# Designing a nanobody against base plate wedge protein 53

The target is base plate wedge protein 53 from Microbulbifer.

Target sequence: MDEDFAPRESDLSQTYREGDVTVQIDIYEDGEGGWLLEIVDENNNSTVWEDSFDTEQEALDEALDALREEGIAAFVGPVQEADEHW

Starting nanobody, numbered sequentially along the chain: EVQLLESGGGEVQPGGSLRLSCAASGFKLRFAVMSWYRQAPGKQREWVSTIRPRGITDYAESVKGRFTISRDNAKNTLYLQMSSLRAEDTAVYYCAKQPPYSPSGGVPDNYYWGQGTLVTVKP

Co-folded model of the target and the binder:
């Protein structure tokens, strides 16, 4: 991993679990004083929020609201593989 | 309006190299999940590589070690550096942008697509 290119990650970033399914809530600096939010599943499928948050807590609150509203399964996608569809 | 324009395709000998570019407008690449896909004649479109906003990359097994996805955020341009090209890499290559989460639209499962650039690896 190339840490020189990684944004500073929030201590509020965390693993979220529901039953046997987990996702990672990633909160990191946008480089302009705000925070970006991403939810990543086990297969590296990512859901991103386009707008930055003023605080880390606002980003976490939004992540938890979205997970509650949509359910964790909505953030889980298939394994990415070459030639999946012949 | 999101727009993606691929370029850099062409003809190349086996073992050769090409760099594809995708000029993006209407959004900042730095904050997007961007991917390359390809479609060979008579086949379905297949995933090639993805770069996440944090800069983390992932690759299809068939291209791992030969292709490198990258971006220049100042130029808002996505790249695919291809090397050790083989006949089976012949395809139209597309860059793709994932839409962001939206409360009204939910978690998106579609991408925005460019028009593609043709890469031909001659026998």
């Amino acid at each position: 991993m190339d840490e020189d290119f990684a944004p500073r990650e929030s201590d509020l970033s965390q693993t979220y679990r529901e039953g046997d399914v987990t996702v990672q809530i990633d909160i990191y600096e946008d480089g302009e004083g705000g925070w970006l939010l991403e939810i990543v599943d086990e297969n590296n499928n990512s859901t991103v929020w386009e707008d930055s948050f003023d605080t880390e807590q606002e980003a976490l609150d939004e992540a938890l609201d979205a997970l509650r509203e949509e359910g964790i399964a909505a953030f889980v996608g298939p394994v990415q593989e070459a030639d999946e569809h012949w | 309006e999101v727009q993606l324009l691929e370029s850099g395709g062409g003809e190349v000998q086996p073992g050769g190299s090409l760099r594809l570019s995708c000029a993006a407008s209407g959004f900042k690449l730095r904050f997007a999940v961007m991917s390359w896909y390809r479609q060979a004649p008579g086949k379905q479109r297949e995933w090639v590589s993805t770069i996440r906003p944090r800069g983390i990359t992932d690759y299809a097994e068939s291209v791992k070690g030969r292709f490198t996805i990258s971006r220049d955020n100042a130029k808002n341009t996505l790249y695919l550096q291809m090397s050790s090209l083989r006949a089976e890499d012949t395809a139209v290559y597309y860059c793709a942008k994932q839409p962001p989460y939206s409360p009204s639209g939910g978690v998106p499962d579609n991408y925005y697509w460019g028009q593609g650039t043709l890469v031909t690896v001659k026998p």

All structures and outcomes here are computed predictions, and none has been tested by experiment.

1. What does Phe31→Arg do in the binder's CDR1 loop? Predicted affinity rises sharply, and this variant becomes the parent sequence. Phenylalanine rests against the target's Asp30 and Leu36. Arginine keeps the Leu36 contact, forms salt bridges with Asp30 and Glu32, and hydrogen-bonds to Ser52 and the Glu50 backbone. A long, positive side chain appears to suit this acidic patch.

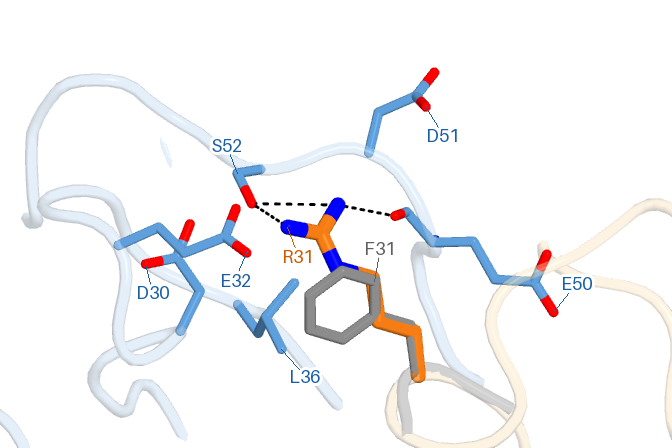
Phe31→Arg, with the old side chain gray, the new one orange, and target residues including Asp30, Glu32 and Glu50 blue. Each close-up shows one of several predicted models, with close polar atoms joined by dashes; a bond that most other predictions lack is treated as absent in the text.

2. How does Pro100→Ser fare in CDR3? It scores far below the parent sequence. Proline lies against the target's Glu50, which serine only grazes. The binder's Arg31 also stops packing there, although its Tyr101 gains a backbone hydrogen bond to that residue. A compact nonpolar side chain may fit position 100 better.

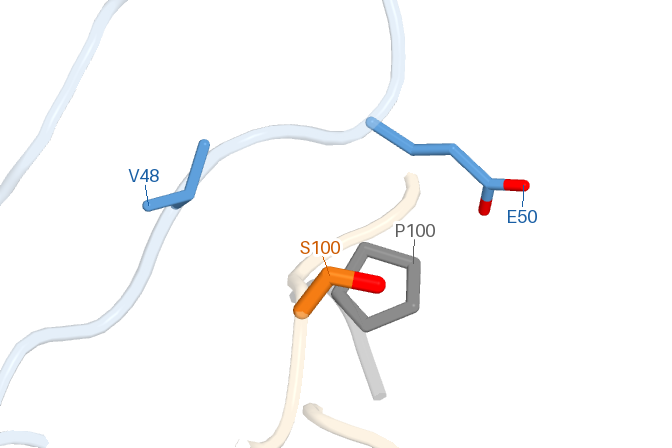
Pro100→Ser beside target Val48 and Glu50.

3. What follows from Arg30→His/Arg52→Ala/Asp109→Met? The modelled interface deteriorates. His30 lacks arginine's hydrogen bond to the target's Asp30 backbone, while Ala52 in CDR2 gives up a salt bridge with target Glu38 and contacts with Val40 and Ser46. Binder position 109 has no lasting contact either way. The lost arginine interactions are plausible causes, but their shares cannot be separated.

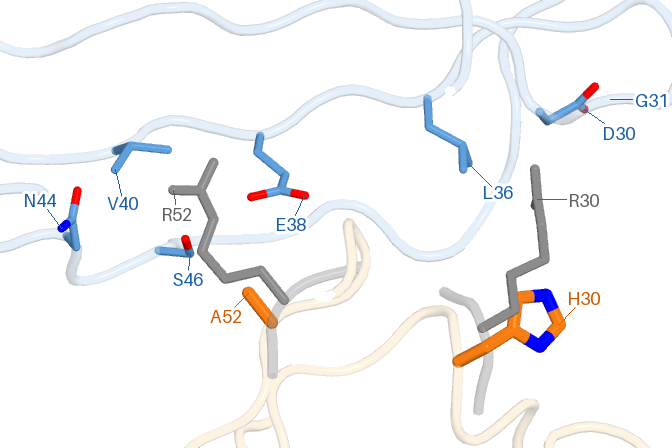
Arg52→Ala and Arg30→His with target Asp30, Glu38, Val40 and Ser46.

4. Does Arg31→Lys/Tyr101→Trp/Gly106→His help or hurt? The variant is a poorer predicted binder. Lys31 remains positive but loses the salt bridges to target Asp30 and Glu32. Trp101 covers the same residues as tyrosine without its hydrogen bond to target Glu70. His106 meets target Glu70 and Ala74, while the binder's Val107 leaves Ala74 and Phe75. Similar chemistry need not preserve the geometry of a bond.

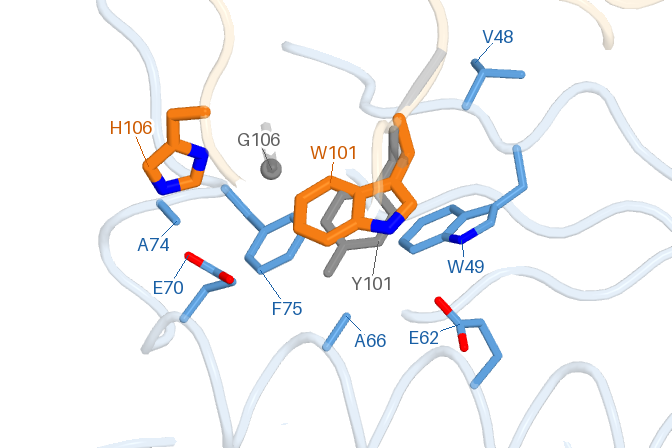
Tyr101→Trp and Gly106→His near target Trp49, Glu70, Ala74 and Phe75.

5. Where does Arg54→Tyr/Tyr101→Val/Val107→Ile leave the design? It brings a large predicted loss. In the parent sequence, Arg54 pairs with target Glu9 and Asp26, Tyr101 lies against Thr47, Trp49, Ala66, Glu70 and Phe75, and Val107 shares part of that surface. The variant cannot be placed reliably, so its contacts are unknown. Removing both a charge and a well-packed ring may be responsible.

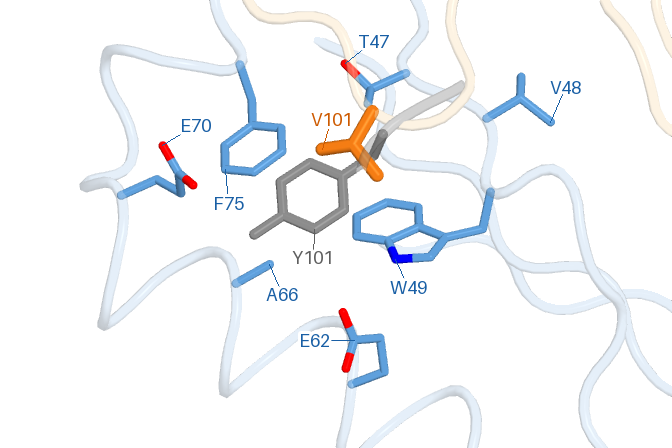
Tyr101→Val with target Thr47, Trp49, Ala66, Glu70 and Phe75.

6. What about Arg52→Lys/Pro100→Ala/Val107→Pro? The modelled interface improves, and all three substitutions are carried forward. Lys52 trades the salt bridge with target Glu38 for hydrogen bonds to Ser46 and the Asn44 backbone. Ala100 stays against target Glu50, as serine scarcely does, while Pro107 gives up valine's contacts. The new hydrogen bonds may outweigh these losses, though no single substitution can take the credit.

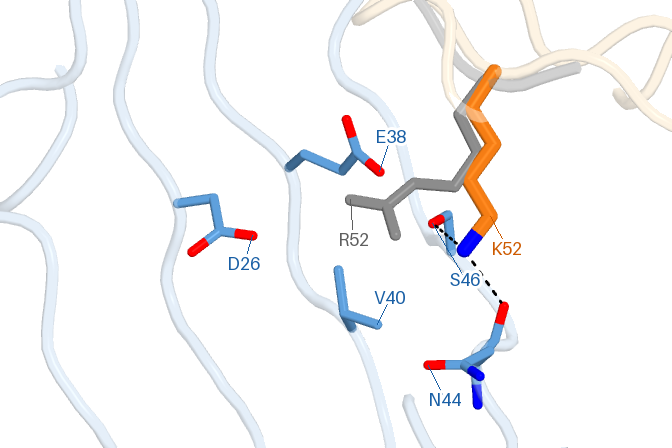
Arg52→Lys among target Glu38, Val40, Asn44 and Ser46.

7. Which way does Arg31→Ala/Lys52→Arg/Tyr111→Leu move predicted affinity? It falls steeply. Ala31 is too short to maintain arginine's network with target Asp30, Glu32, Glu50 and Ser52, and the binder's Lys97 loses its salt bridge to Glu50. Arg52 pairs with target Asp26 and Glu38, apparently without making up the difference. Binder position 111 has no stable contact before or after.

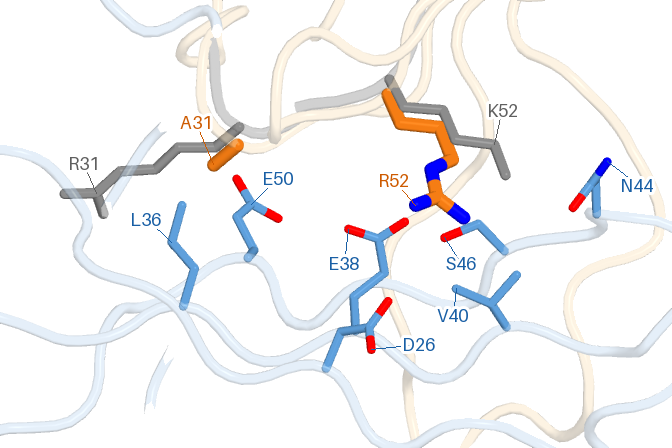
Arg31→Ala and Lys52→Arg with target Asp26, Leu36, Glu38 and Glu50.

8. What is the effect of Leu29→Ile in CDR1? The variant scores far below the parent sequence. Neither side chain holds a contact with the target, and the one loss, between binder Trp47 and target Gln80, explains little. Isoleucine branches closer to the backbone and might disturb the loop's shape.

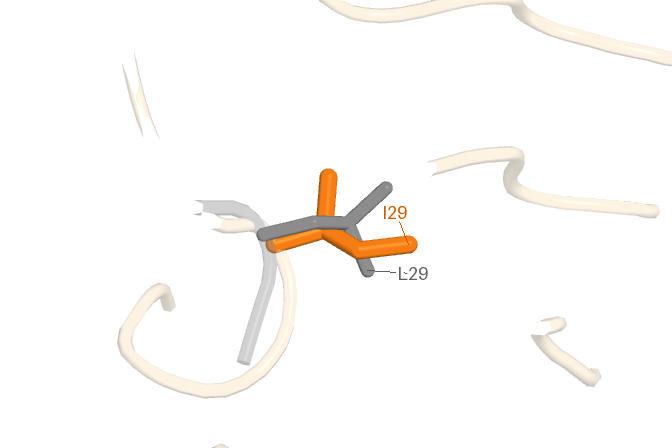
Leu29→Ile, with no target residue near enough to draw.

9. How does Arg30→Thr/Arg54→Thr/Tyr101→Phe compare? It is a much poorer predicted binder. Thr30 drops the bond to the target's Asp30 backbone, and Thr54 exchanges salt bridges with Glu9 and Asp26 for packing against Phe5 and Pro7. Phe101 keeps most ring contacts but has no hydroxyl for target Glu70. The binder shifts and CDR1 loses salt bridges too, suggesting that these polar links help set its orientation.

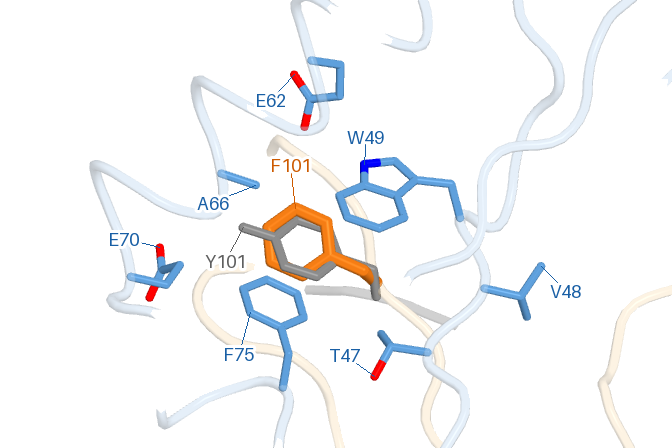
Tyr101→Phe beside target Trp49, Ala66, Glu70 and Phe75.

10. What happens with Arg54→Glu/Lys97→Glu/Pro103→Ala? Predicted affinity falls sharply. In the parent sequence, Arg54 pairs with target Glu9 and Asp26, Lys97 pairs with Glu50, and Pro103 merely brushes Glu70. No dependable binding arrangement emerges for the variant, but repulsion between the new glutamates and these acidic sites is a likely cause.

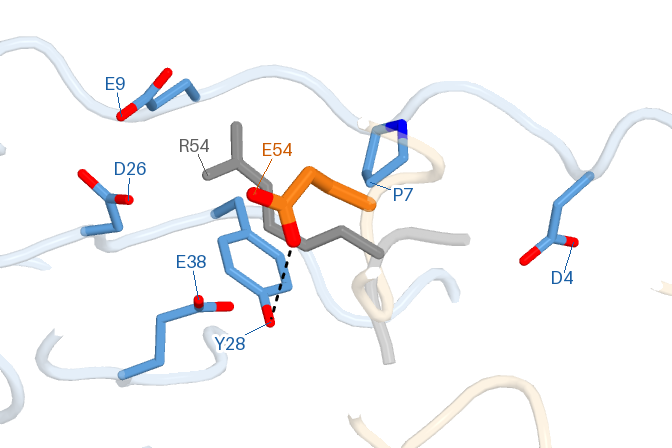
Arg54→Glu with target Glu9, Asp26 and Tyr28.

11. Is Pro53→His/Arg54→His/Pro103→Asn a gain or a loss? It is a large predicted loss. Pro53 ordinarily touches target Val48, next to the salt bridges made by the binder's Arg54. Histidine is bulkier than proline, and shorter than arginine and mostly uncharged, so it may serve neither role. The variant's placement is too uncertain to confirm this.

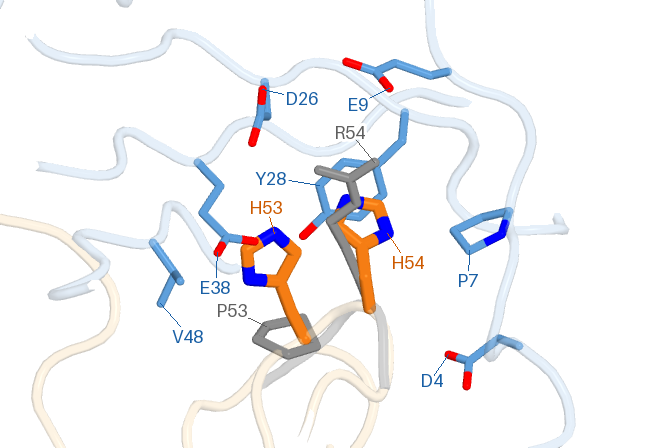
Arg54→His and Pro53→His laid onto the earlier design's pose, near target Glu9, Asp26 and Val48.

12. What comes of Arg30→Pro/Pro53→Gly/Tyr101→Leu? The modelled interface deteriorates badly. The original residues contact the target's Asp30, Val48 and the surface around Trp49, respectively, while their replacements cannot be located with confidence. Altered backbone flexibility in two loops and loss of the tyrosine ring could all contribute.

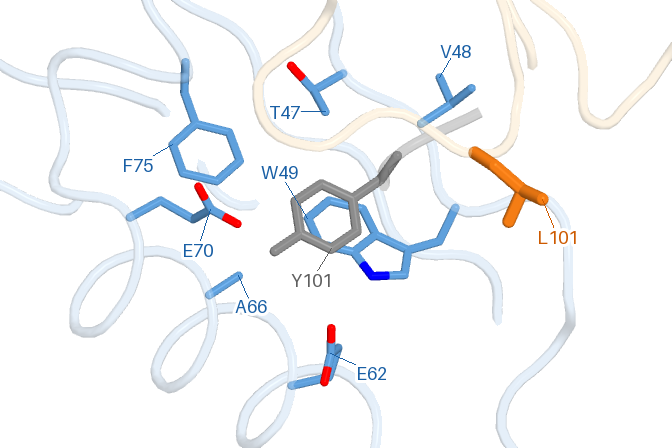
Tyr101→Leu laid onto the earlier design's pose, with target Trp49, Glu70 and Phe75.

13. How does the design respond to Ser102→Arg/Pro103→Met/Ser104→Thr? It scores far below the parent sequence. This stretch of CDR3 originally has little contact with the target. Met103 now reaches target Trp49 and Glu62, but the binder's Arg31 and Lys97 both lose their hold on Glu50. The added packing may come at the expense of more useful interactions.

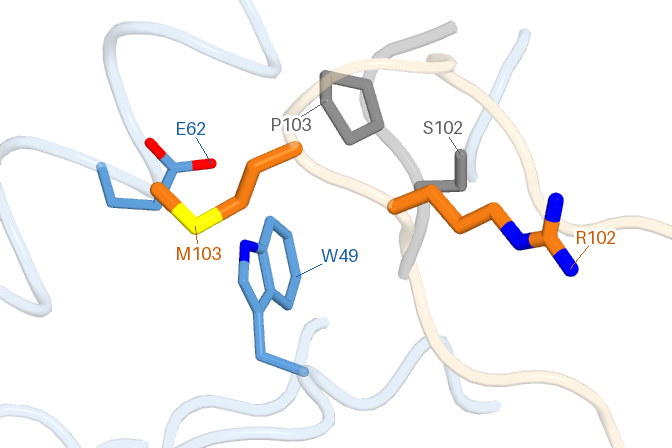
Pro103→Met and Ser102→Arg near target Trp49 and Glu62, with the old binder laid onto the new pose.

14. What does Arg31→Leu/Ala100→Pro/Pro103→Val yield? The result is a much poorer predicted binder. Leu31 still touches target Leu36 and Glu50 but cannot make arginine's polar bonds, and Pro100 stays against Glu50. The binder shifts, with Val103 settling against target Phe75 and its neighbours while Tyr101 leaves target Thr47 and Ala66 and loses its bond to Glu70. The new contacts seem a poor exchange.

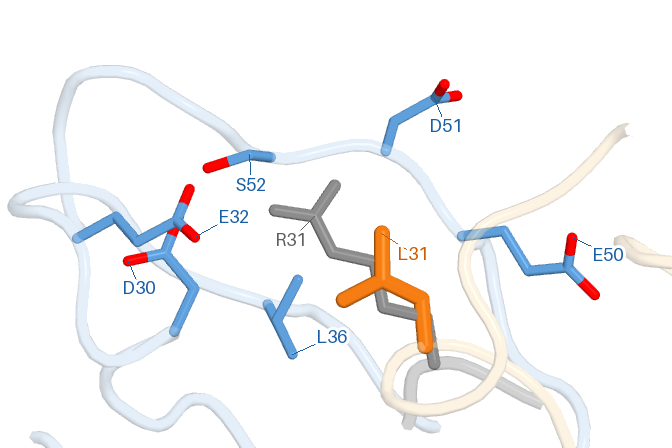
Arg31→Leu among target Asp30, Glu32, Leu36 and Glu50.

15. What does Arg30→Tyr do alone? Predicted affinity falls a long way. Tyrosine hydrogen-bonds to target Glu32 in place of the Asp30 backbone, the binder moves, and its Arg31 no longer packs against target Glu50. The bulky ring may favor an arrangement that suits its neighbour less well.

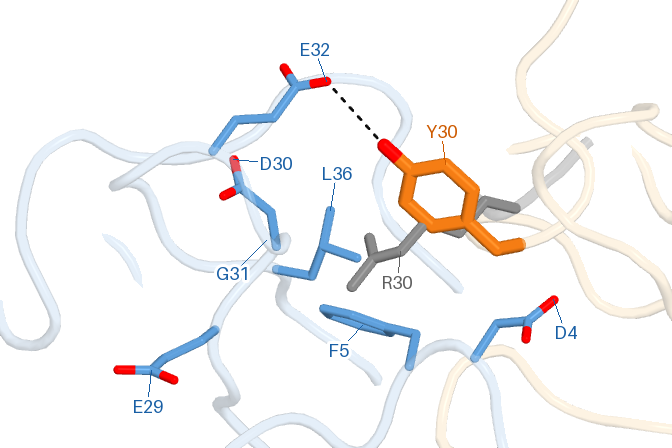
Arg30→Tyr near target Asp30, Glu32 and Leu36.

16. How does Pro53→Tyr turn out? The predicted loss is large. Proline sits against target Val48, whereas the tyrosine variant has no reliable placement. This single substitution suggests that CDR2 needs proline's compactness, its rigidity or both.

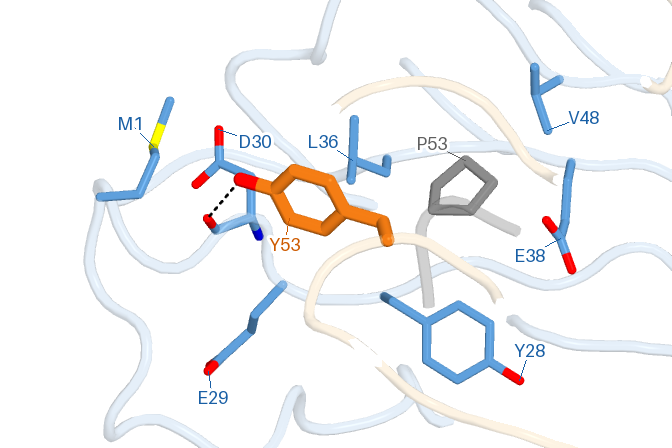
Pro53→Tyr with target Tyr28, Leu36, Glu38 and Val48.

17. What results from Arg30→Ser/Gly105→Lys/Tyr111→Leu? The variant scores above the parent sequence and replaces it. None of the new residues contacts the target steadily, and the bond to its Asp30 backbone is gone. Elsewhere, binder Trp47 moves from target Gln80 to His85, Pro108 meets target Trp86, and Arg54 adds packing against target Asp26. The benefit may be indirect and cannot be assigned to one substitution.

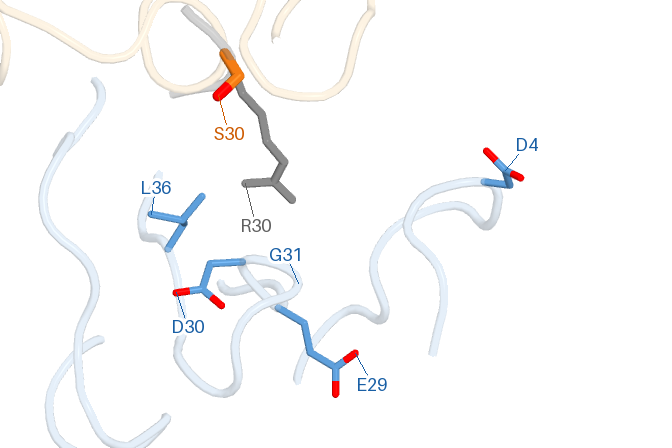
Arg30→Ser beside target Glu29, Asp30 and Gly31.

Variant 17 is the best design overall and a far better predicted binder than the start, with a confidently modelled interface. It carries Arg30→Ser/Phe31→Arg/Arg52→Lys/Pro100→Ala/Gly105→Lys/Val107→Pro/Tyr111→Leu.

Final sequence: EVQLLESGGGEVQPGGSLRLSCAASGFKLSRAVMSWYRQAPGKQREWVSTIKPRGITDYAESVKGRFTISRDNAKNTLYLQMSSLRAEDTAVYYCAKQPAYSPSKGPPDNLYWGQGTLVTVKP

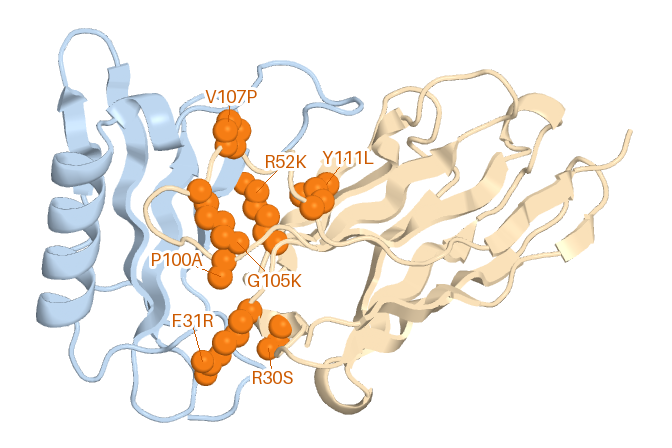
The final complex, with the target pale blue, the binder pale orange, and side chains that differ from the start as orange spheres.

Against this target, the predictions favor positive side chains that reach specific acidic residues. The binder's Arg31, facing target Asp30 and Glu50, has the clearest support. Arg54 pairs with target Asp26 and Lys97 with target Glu50, while Lys52 hydrogen-bonds to target Asn44 and Ser46. Tyr101 supplies a ring for the surface around target Trp49 and Phe75 and a hydroxyl for Glu70. The evidence for these last four positions comes only from combined substitutions.

The predictions also favor compact nonpolar residues in the binder, with proline at 53 and alanine or proline at 100, along with leucine at 29. They disfavor acidic replacements at 54 and 97, tyrosine at 30 or 53, and new packing from position 103 that comes with the loss of established polar bonds.